The surface this binder covers has two characters: an exposed hydrophobic loop, and beside it a group of arginines and lysines around a tyrosine and its neighbouring cysteines. It belongs to a DUF4326 domain-containing protein from unclassified Caudoviricetes.

The target sequence: MTAKGRVLNMKRDGYPADAVCIDRGTAYGNPYVIGVHGKTRDEVCDLHMEYARKRAAENPAWLEYLRGKDIVCYCKPKRCHGDNYTILLYGDAS

The starting design, a 65-residue minibinder: SSDEEELEIVVYAIEEYGEEAPDYTPEMRKEVKRLAAIAKKGGEEGKKALKELKKILLKLAKYAQ

Folding the sequences together gives this model.
Amino acid sequence: MTAKGRVLNMKRDGYPADAVCIDRGTAYGNPYVIGVHGKTRDEVCDLHMEYARKRAAENPAWLEYLRGKDIVCYCKPKRCHGDNYTILLYGDAS
Amino acid sequence: SSDEEELEIVVYAIEEYGEEAPDYTPEMRKEVKRLAAIAKKGGEEGKKALKELKKILLKLAKYAQ
């Protein structure tokens, strides 16, 4: 039984042991940028959700690597693409 | 959309990502203001300034959404 991972903010929460960074320099970054691919944070996060669903369907190990681990961004408490990983990992398991 | 609408969205995005990005310096903020004023005037110089603003946007976006 694996504990649910949290979505953390580096500046607010630090970088706990075994956490995974989800910035654009990693395999878990959001490829969609406000001002380039959409007008708002909600738009680029929605685009990311569809992208992440497709990527996870094609390579489940990519998403499963995050299961049970905290993930770290610079966005929270604002909406973050990390929230999409939480939905895909734990919302679908219900 | 017009160049004016695009400028507004790009400046908004820079401010959103800049709140989060650890590397958004006072020097970069000054450059953003300078480029935005040029971009607002339009023309070839305005288009060049908008391109430079987009480069700054992408630099700041590497830490966030």

The binder's first and third helices meet the target loop at Val33, Ile34 and Gly35. Glutamates on the first helix pair with target Lys39, Arg41 and Lys78, while the C-terminal tail lies near target Arg24 and Tyr74. All structures and binding changes here are computed, with no measurement to confirm them.

## Mutant 1: P22Y, Q65E

Binder loop residue Pro22 only grazes target Lys11 and Tyr74, while the terminal Gln65 hydrogen-bonds to target Asn30. With both mutations, affinity will probably increase, and the pair is carried forward. Tyr22 rests against Lys11 and Tyr74, and Glu65 adds salt bridges to target Arg24 and Arg41. Either the larger surface or the complementary charge could be responsible.

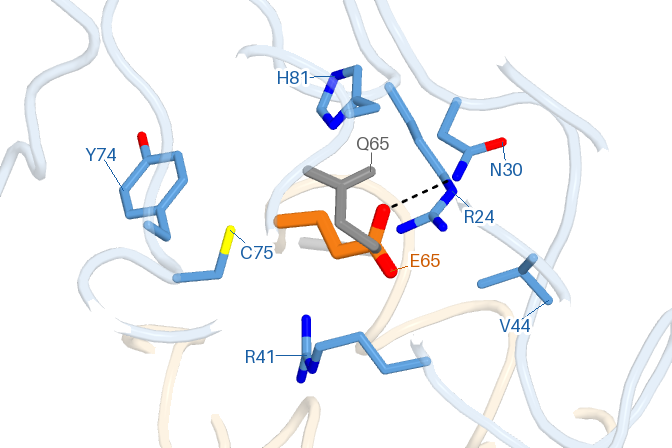
Q65E, with the old side chain gray, the new one orange, and target residues including Arg24, Asn30 and Arg41 blue. These views use one predicted model apiece and draw its polar contacts as dashes; the discussion ignores those that don't recur across predictions.

## Mutant 2: L57V, Y63R

Leu57, on the third helix, touches target Val33 and Gly35, and the tail's Tyr63 touches target Asp23. In this variant, predicted recognition is poorer than in the running best. Both replacements make only glancing contact, and valine is probably too short to reach the loop well.

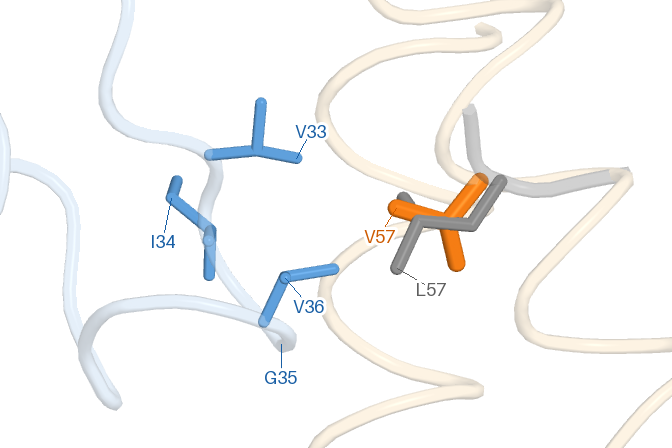
L57V beside target Val33 through Val36.

## Mutant 3: Y63Q

Here binder Tyr63, which leans on target Asp23, changes alone. Computed affinity is lower than the running best's. Glutamine hardly reaches the target, and binder Tyr22 loses its contacts too, suggesting that the ring at 63 helps seat this region.

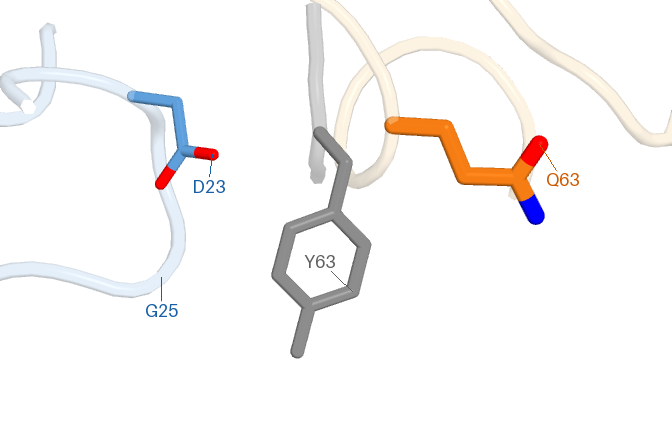
Y63Q near target Asp23 and Gly25.

## Mutant 4: A13Q, A64D, E65Q

Ala13, on the first helix, sits against target Ile34, while the tail's Ala64 backbone and Glu65 side chain engage target Arg24. Grafting these mutations onto the running best greatly loosens its predicted grip. No reliable bound arrangement emerges, so crowding at Ile34 and lost salt bridges remain guesses.

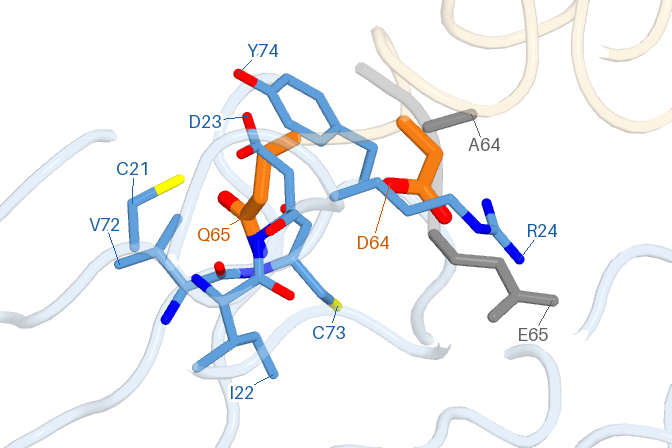
E65Q and A64D, overlaid on the earlier pose, near target Asp23, Arg24 and Tyr74.

## Mutant 5: Y17S

Tyr17, on the first helix, covers target Val33 and Ile34 and hydrogen-bonds to target Arg24 and the Ile34 backbone. Upon Y17S, the complex is predicted to form far less readily. Serine makes no lasting contact. It keeps a hydroxyl, but apparently the ring is needed both to cover the loop and to place that group.

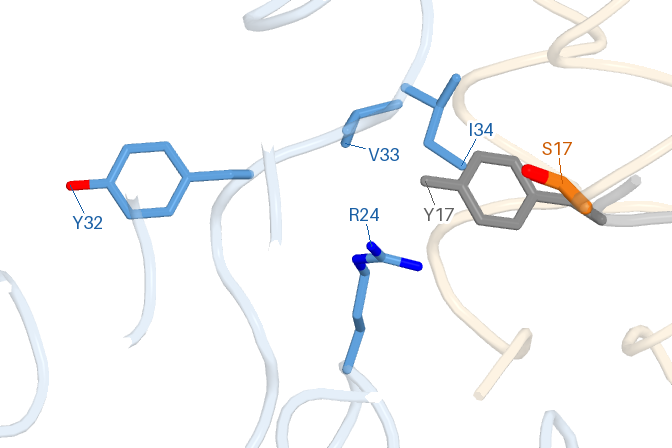
Y17S facing target Arg24, Val33 and Ile34.

## Mutant 6: A13F, E19D

On the first helix, Ala13 meets target Ile34, and Glu19 pairs with target Lys78. These mutations sharply weaken predicted binding, leaving no dependable pose. Phenylalanine may not fit where a methyl group did, though the shorter acid could also contribute.

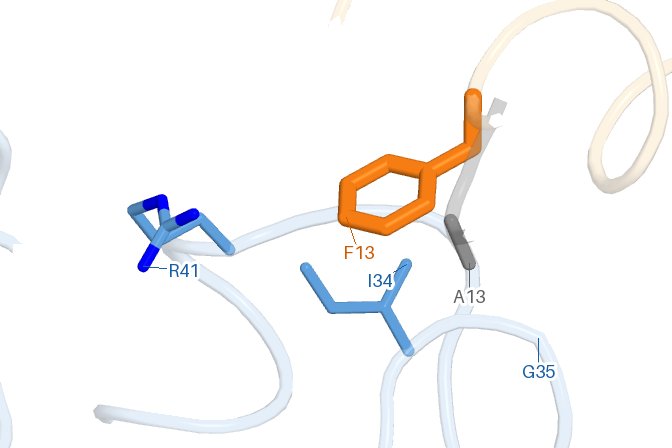
A13F, overlaid on the earlier pose, near target Ile34, Gly35 and Arg41.

## Mutant 7: E16A, Y17F, E20K

Binder Glu16 and Glu20 both pair with target Arg41 and Lys78, and Tyr17 hydrogen-bonds to the target loop. With all three changed, affinity will probably fall steeply. The binder's placement becomes uncertain. Removing one negative charge and reversing another likely suits this basic patch poorly, and the tyrosine hydroxyl is gone too.

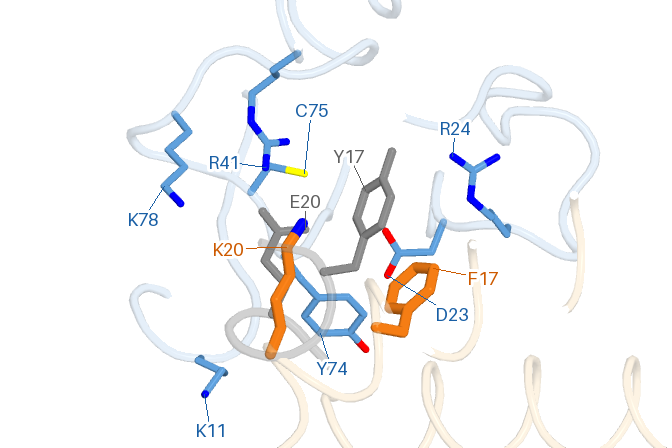
E20K and Y17F among target Lys11, Arg24, Arg41 and Lys78.

## Mutant 8: Y63I, E65S

In the tail, Tyr63 touches target Asp23, and Glu65 bridges target Arg24 and Arg41. Modelled recognition is poorer than in the running best. Ile63 finds target Tyr74 and Ser65 makes a backbone hydrogen bond to Arg24, but these seemingly cannot replace the ring and the salt bridges.

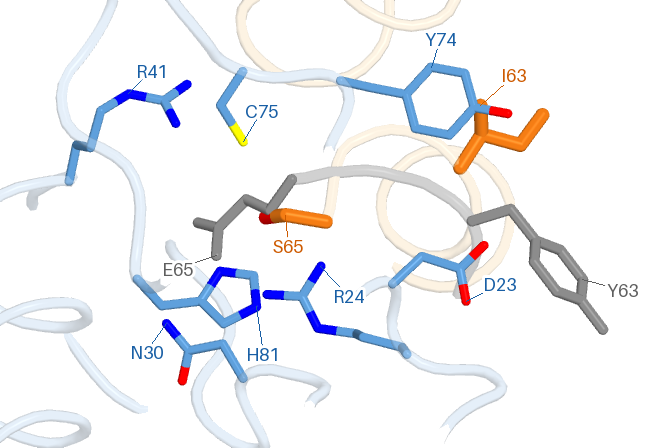
E65S and Y63I near target Asp23, Arg24, Arg41 and Tyr74.

## Mutant 9: A13G, Y17V, E65M

Binder Ala13 and Tyr17 share target Ile34, while Glu65 pairs with the target's arginines. This variant's expected affinity is far lower. Gly13 and Val17 only skim the loop, and Met65 gives up the salt bridges while contacting target Cys75 and Cys80. Given Y17S, losing the tyrosine is a likely contributor.

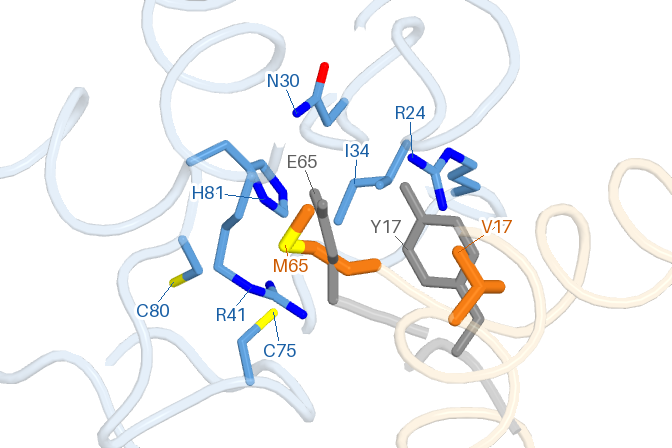
E65M and Y17V with target Arg24, Ile34, Cys75 and Cys80.

## Mutant 10: A64V

The tail's Ala64 hydrogen-bonds to target Arg24 through its backbone. Adding A64V to the running best improves its predicted grip, and the mutation is kept. Valine preserves that bond and reaches target Tyr74, while Glu65 settles against target Cys73 and Cys75. A little more hydrophobic bulk probably seats the tail better.

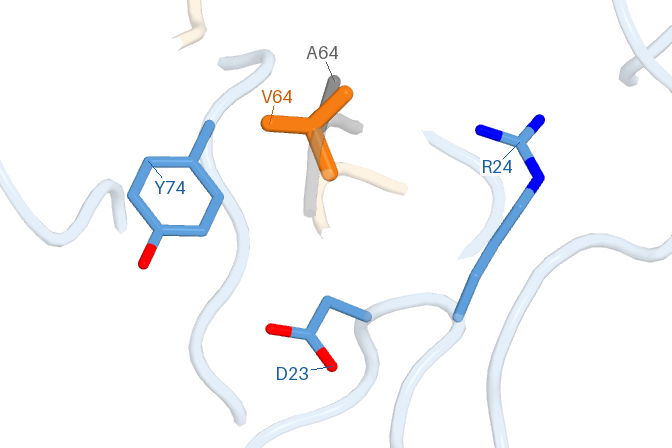
A64V beside target Asp23, Arg24 and Tyr74.

## Mutant 11: Y12H

Tyr12, on the first helix, lies against target Ile34. Upon Y12H, the complex is expected to form less readily. Histidine holds no consistent contact, plausibly because its smaller, more polar ring is a poor partner for isoleucine.

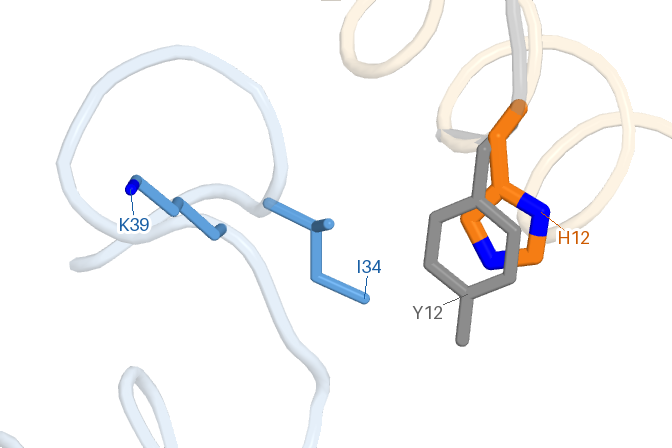
Y12H near target Ile34 and Lys39.

## Mutant 12: I9A, A13G, D23N

On the first helix, Ile9 touches target Lys39 and Ala13 touches target Ile34, while the binder's own Asp23, in a loop, has no regular partner. The trio strengthens predicted binding and joins the running best.

Ala9 still touches Lys39, Gly13 just brushes Ile34, and Asn23 stays free. Binder Val10 now reaches target Gly35, and Tyr17 gains a hydrogen bond to target Arg24. Smaller side chains may let the helix settle closer, though no single mutation can take the credit.

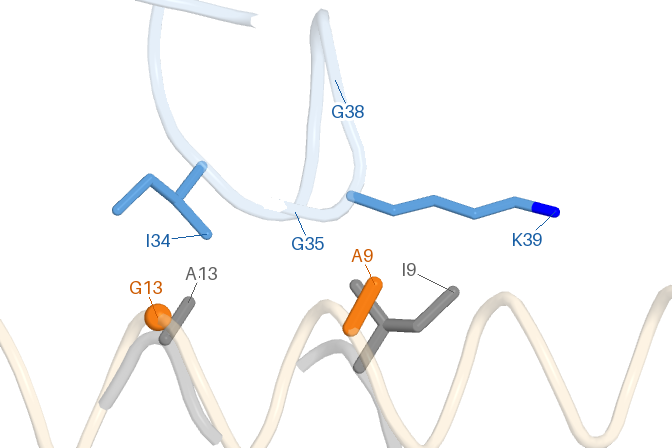
I9A and A13G opposite target Ile34, Gly35 and Lys39.

## Mutant 13: V10L, Y63L

Binder Val10 and Tyr63 now rest on target Gly35 and Gly25, respectively. In this variant, computed recognition is poorer than in the running best. Both leucines only graze those glycines. Glycine exposes bare backbone, so shape may count for more here than hydrophobicity alone.

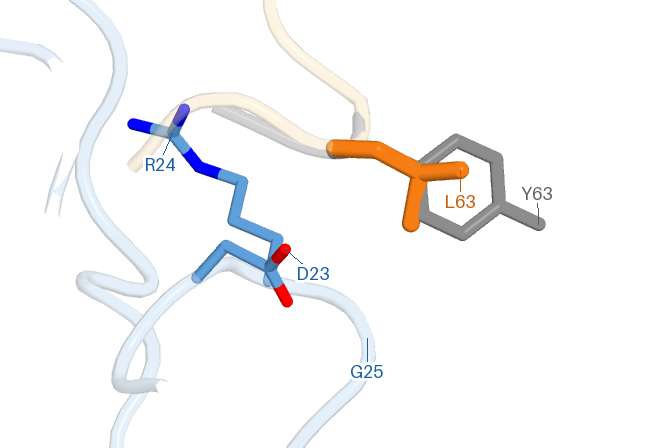
Y63L beside target Asp23, Arg24 and Gly25.

## Mutant 14: A9T, A21S, E65Q

Binder Ala9 contacts target Lys39, loop residue Ala21 brushes target Lys11, and Glu65 pairs with target Arg41. Predicted affinity is far lower for this variant. Thr9 keeps its contact and Ser21 gains a backbone hydrogen bond to Lys11, but the terminal salt bridge disappears and Val10 leaves target Gly35. Lost charge and a displaced helix are both plausible causes.

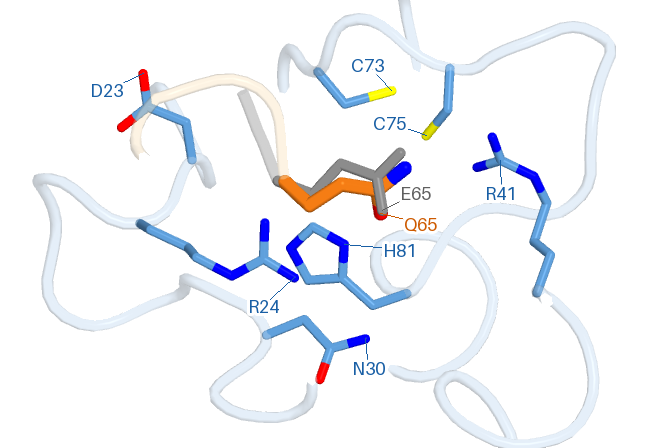
E65Q among target Asn30, Arg41, Cys75 and His81.

## Mutant 15: E16D, E19L, K62R

Binder Glu16 and Glu19 both pair with target Lys78, while Lys62, on the third helix, skims target Arg24 and Gly25. Grafting in these mutations loosens the modelled grip. Asp16 keeps its salt bridges and Arg62 stays peripheral, but Leu19 loses both the Lys78 pairing and a backbone hydrogen bond to target Lys11. Those losses may explain part of the decline.

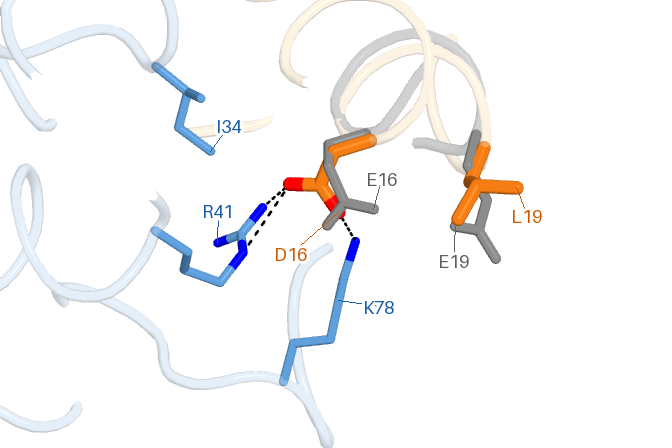
E16D and E19L near target Ile34, Arg41 and Lys78.

## Mutant 16: A9M, G13A, E16R

Binder Ala9 and Gly13 face target Lys39 and Ile34, and Glu16 bridges target Arg41 and Lys78. With these mutations, the complex is predicted to form far less readily, and its geometry is unresolved. Arginine probably repels the basic patch, and methionine may add crowding.

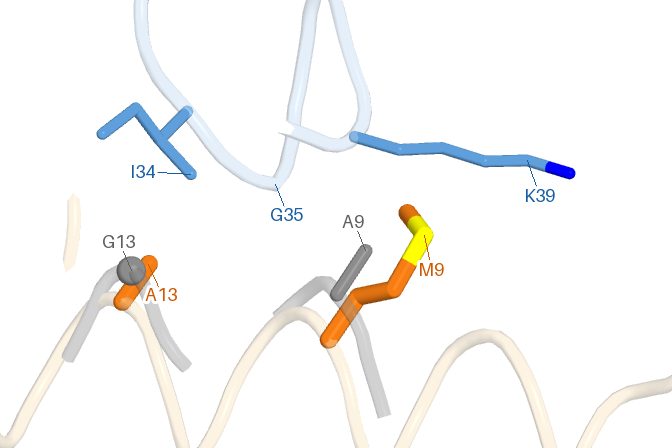
A9M and G13A opposite target Ile34, Gly35 and Lys39.

## Mutant 17: L57M, E65P

Binder Leu57 covers target Val33 and Gly35, while Glu65 pairs with target Arg41 and makes backbone hydrogen bonds to target Asn30 and His81. The pair greatly weakens predicted binding, and no trustworthy pose remains. Proline is the likelier culprit, since it lacks both the acidic side chain and a backbone NH.

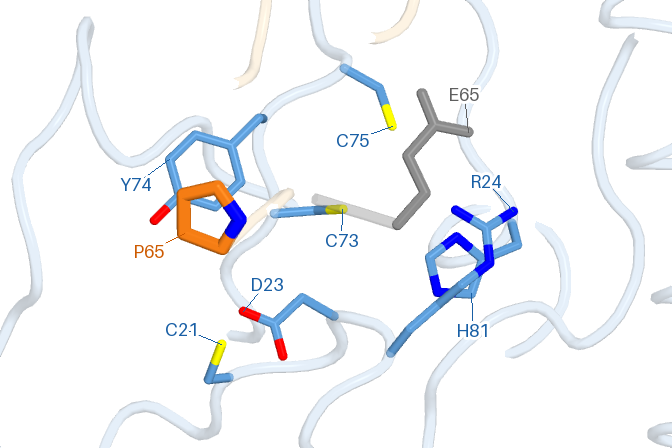
E65P, overlaid on the earlier pose, near target Cys73, Tyr74, Cys75 and His81.

## Mutant 18: V10I

Binder Val10 sits against target Gly35. With V10I, affinity will probably stay about the same, so valine is retained. Isoleucine makes the same contact, perhaps because it shares valine's branching next to the backbone, which leucine lacks.

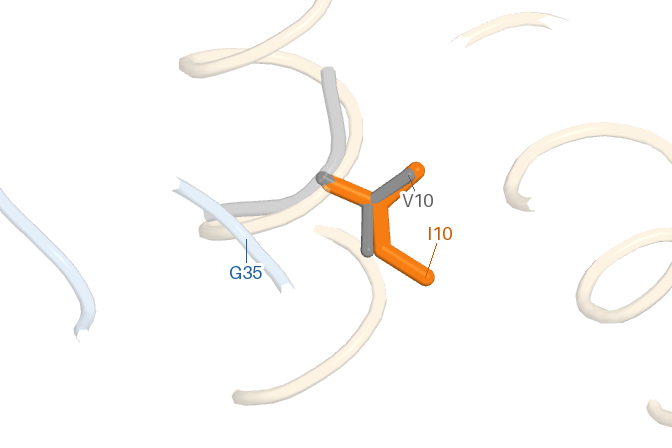
V10I beside target Gly35.

## Mutant 19: A61I

Ala61, on the third helix, hydrogen-bonds through its backbone to target Arg24. In the A61I variant, predicted recognition is far poorer than in the running best. Isoleucine touches target Arg24 and Val33, but the hydrogen bond goes, as do contacts made by binder Tyr22 and Leu58. The added bulk probably wedges the surfaces apart.

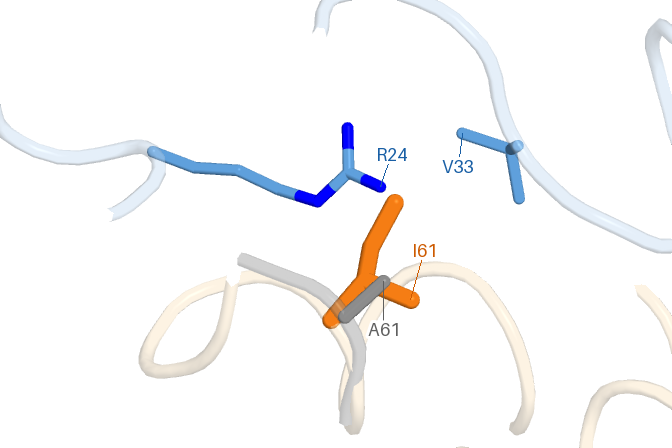
A61I with target Arg24 and Val33.

## What this target wants

The best design overall carries I9A, A13G, P22Y, D23N, A64V and Q65E. It has a confidently modelled interface and is predicted to bind far better than the start.

Its sequence: SSDEEELEAVVYGIEEYGEEAYNYTPEMRKEVKRLAAIAKKGGEEGKKALKELKKILLKLAKYVE

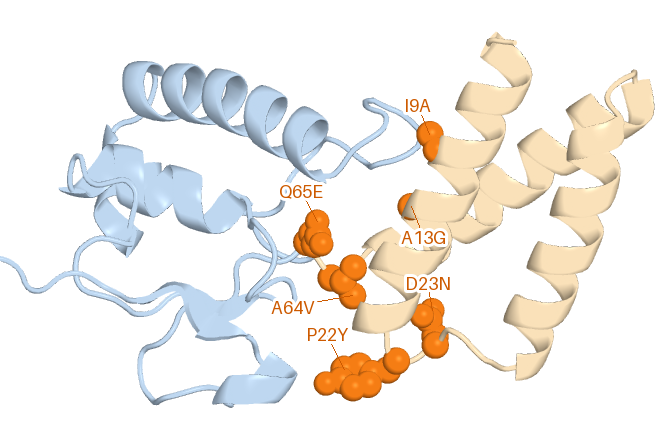
The final complex, with the target pale blue, the binder pale orange, and side chains changed from the start as orange spheres.

The predictions favor a binder that covers the target's Val33 and Ile34 with tyrosines at positions 12 and 17, backed by leucines at 57 and 58. They favor acids at binder positions 16, 19, 20 and 65, facing target Arg41 and Lys78. Around target Tyr74 and Gly25, the preferred binder has valine at 64 and tyrosines at 22 and 63.

Where the helices approach the target, small residues fare best: alanine at 61 and, on evidence from combined mutations, alanine at 9 and glycine at 13. Position 10 accepts valine or isoleucine. The changes to avoid, as modelled, are bulk at 13 or 61, loss of the interface tyrosines, and neutral or positive replacements for the acids that face the basic patch.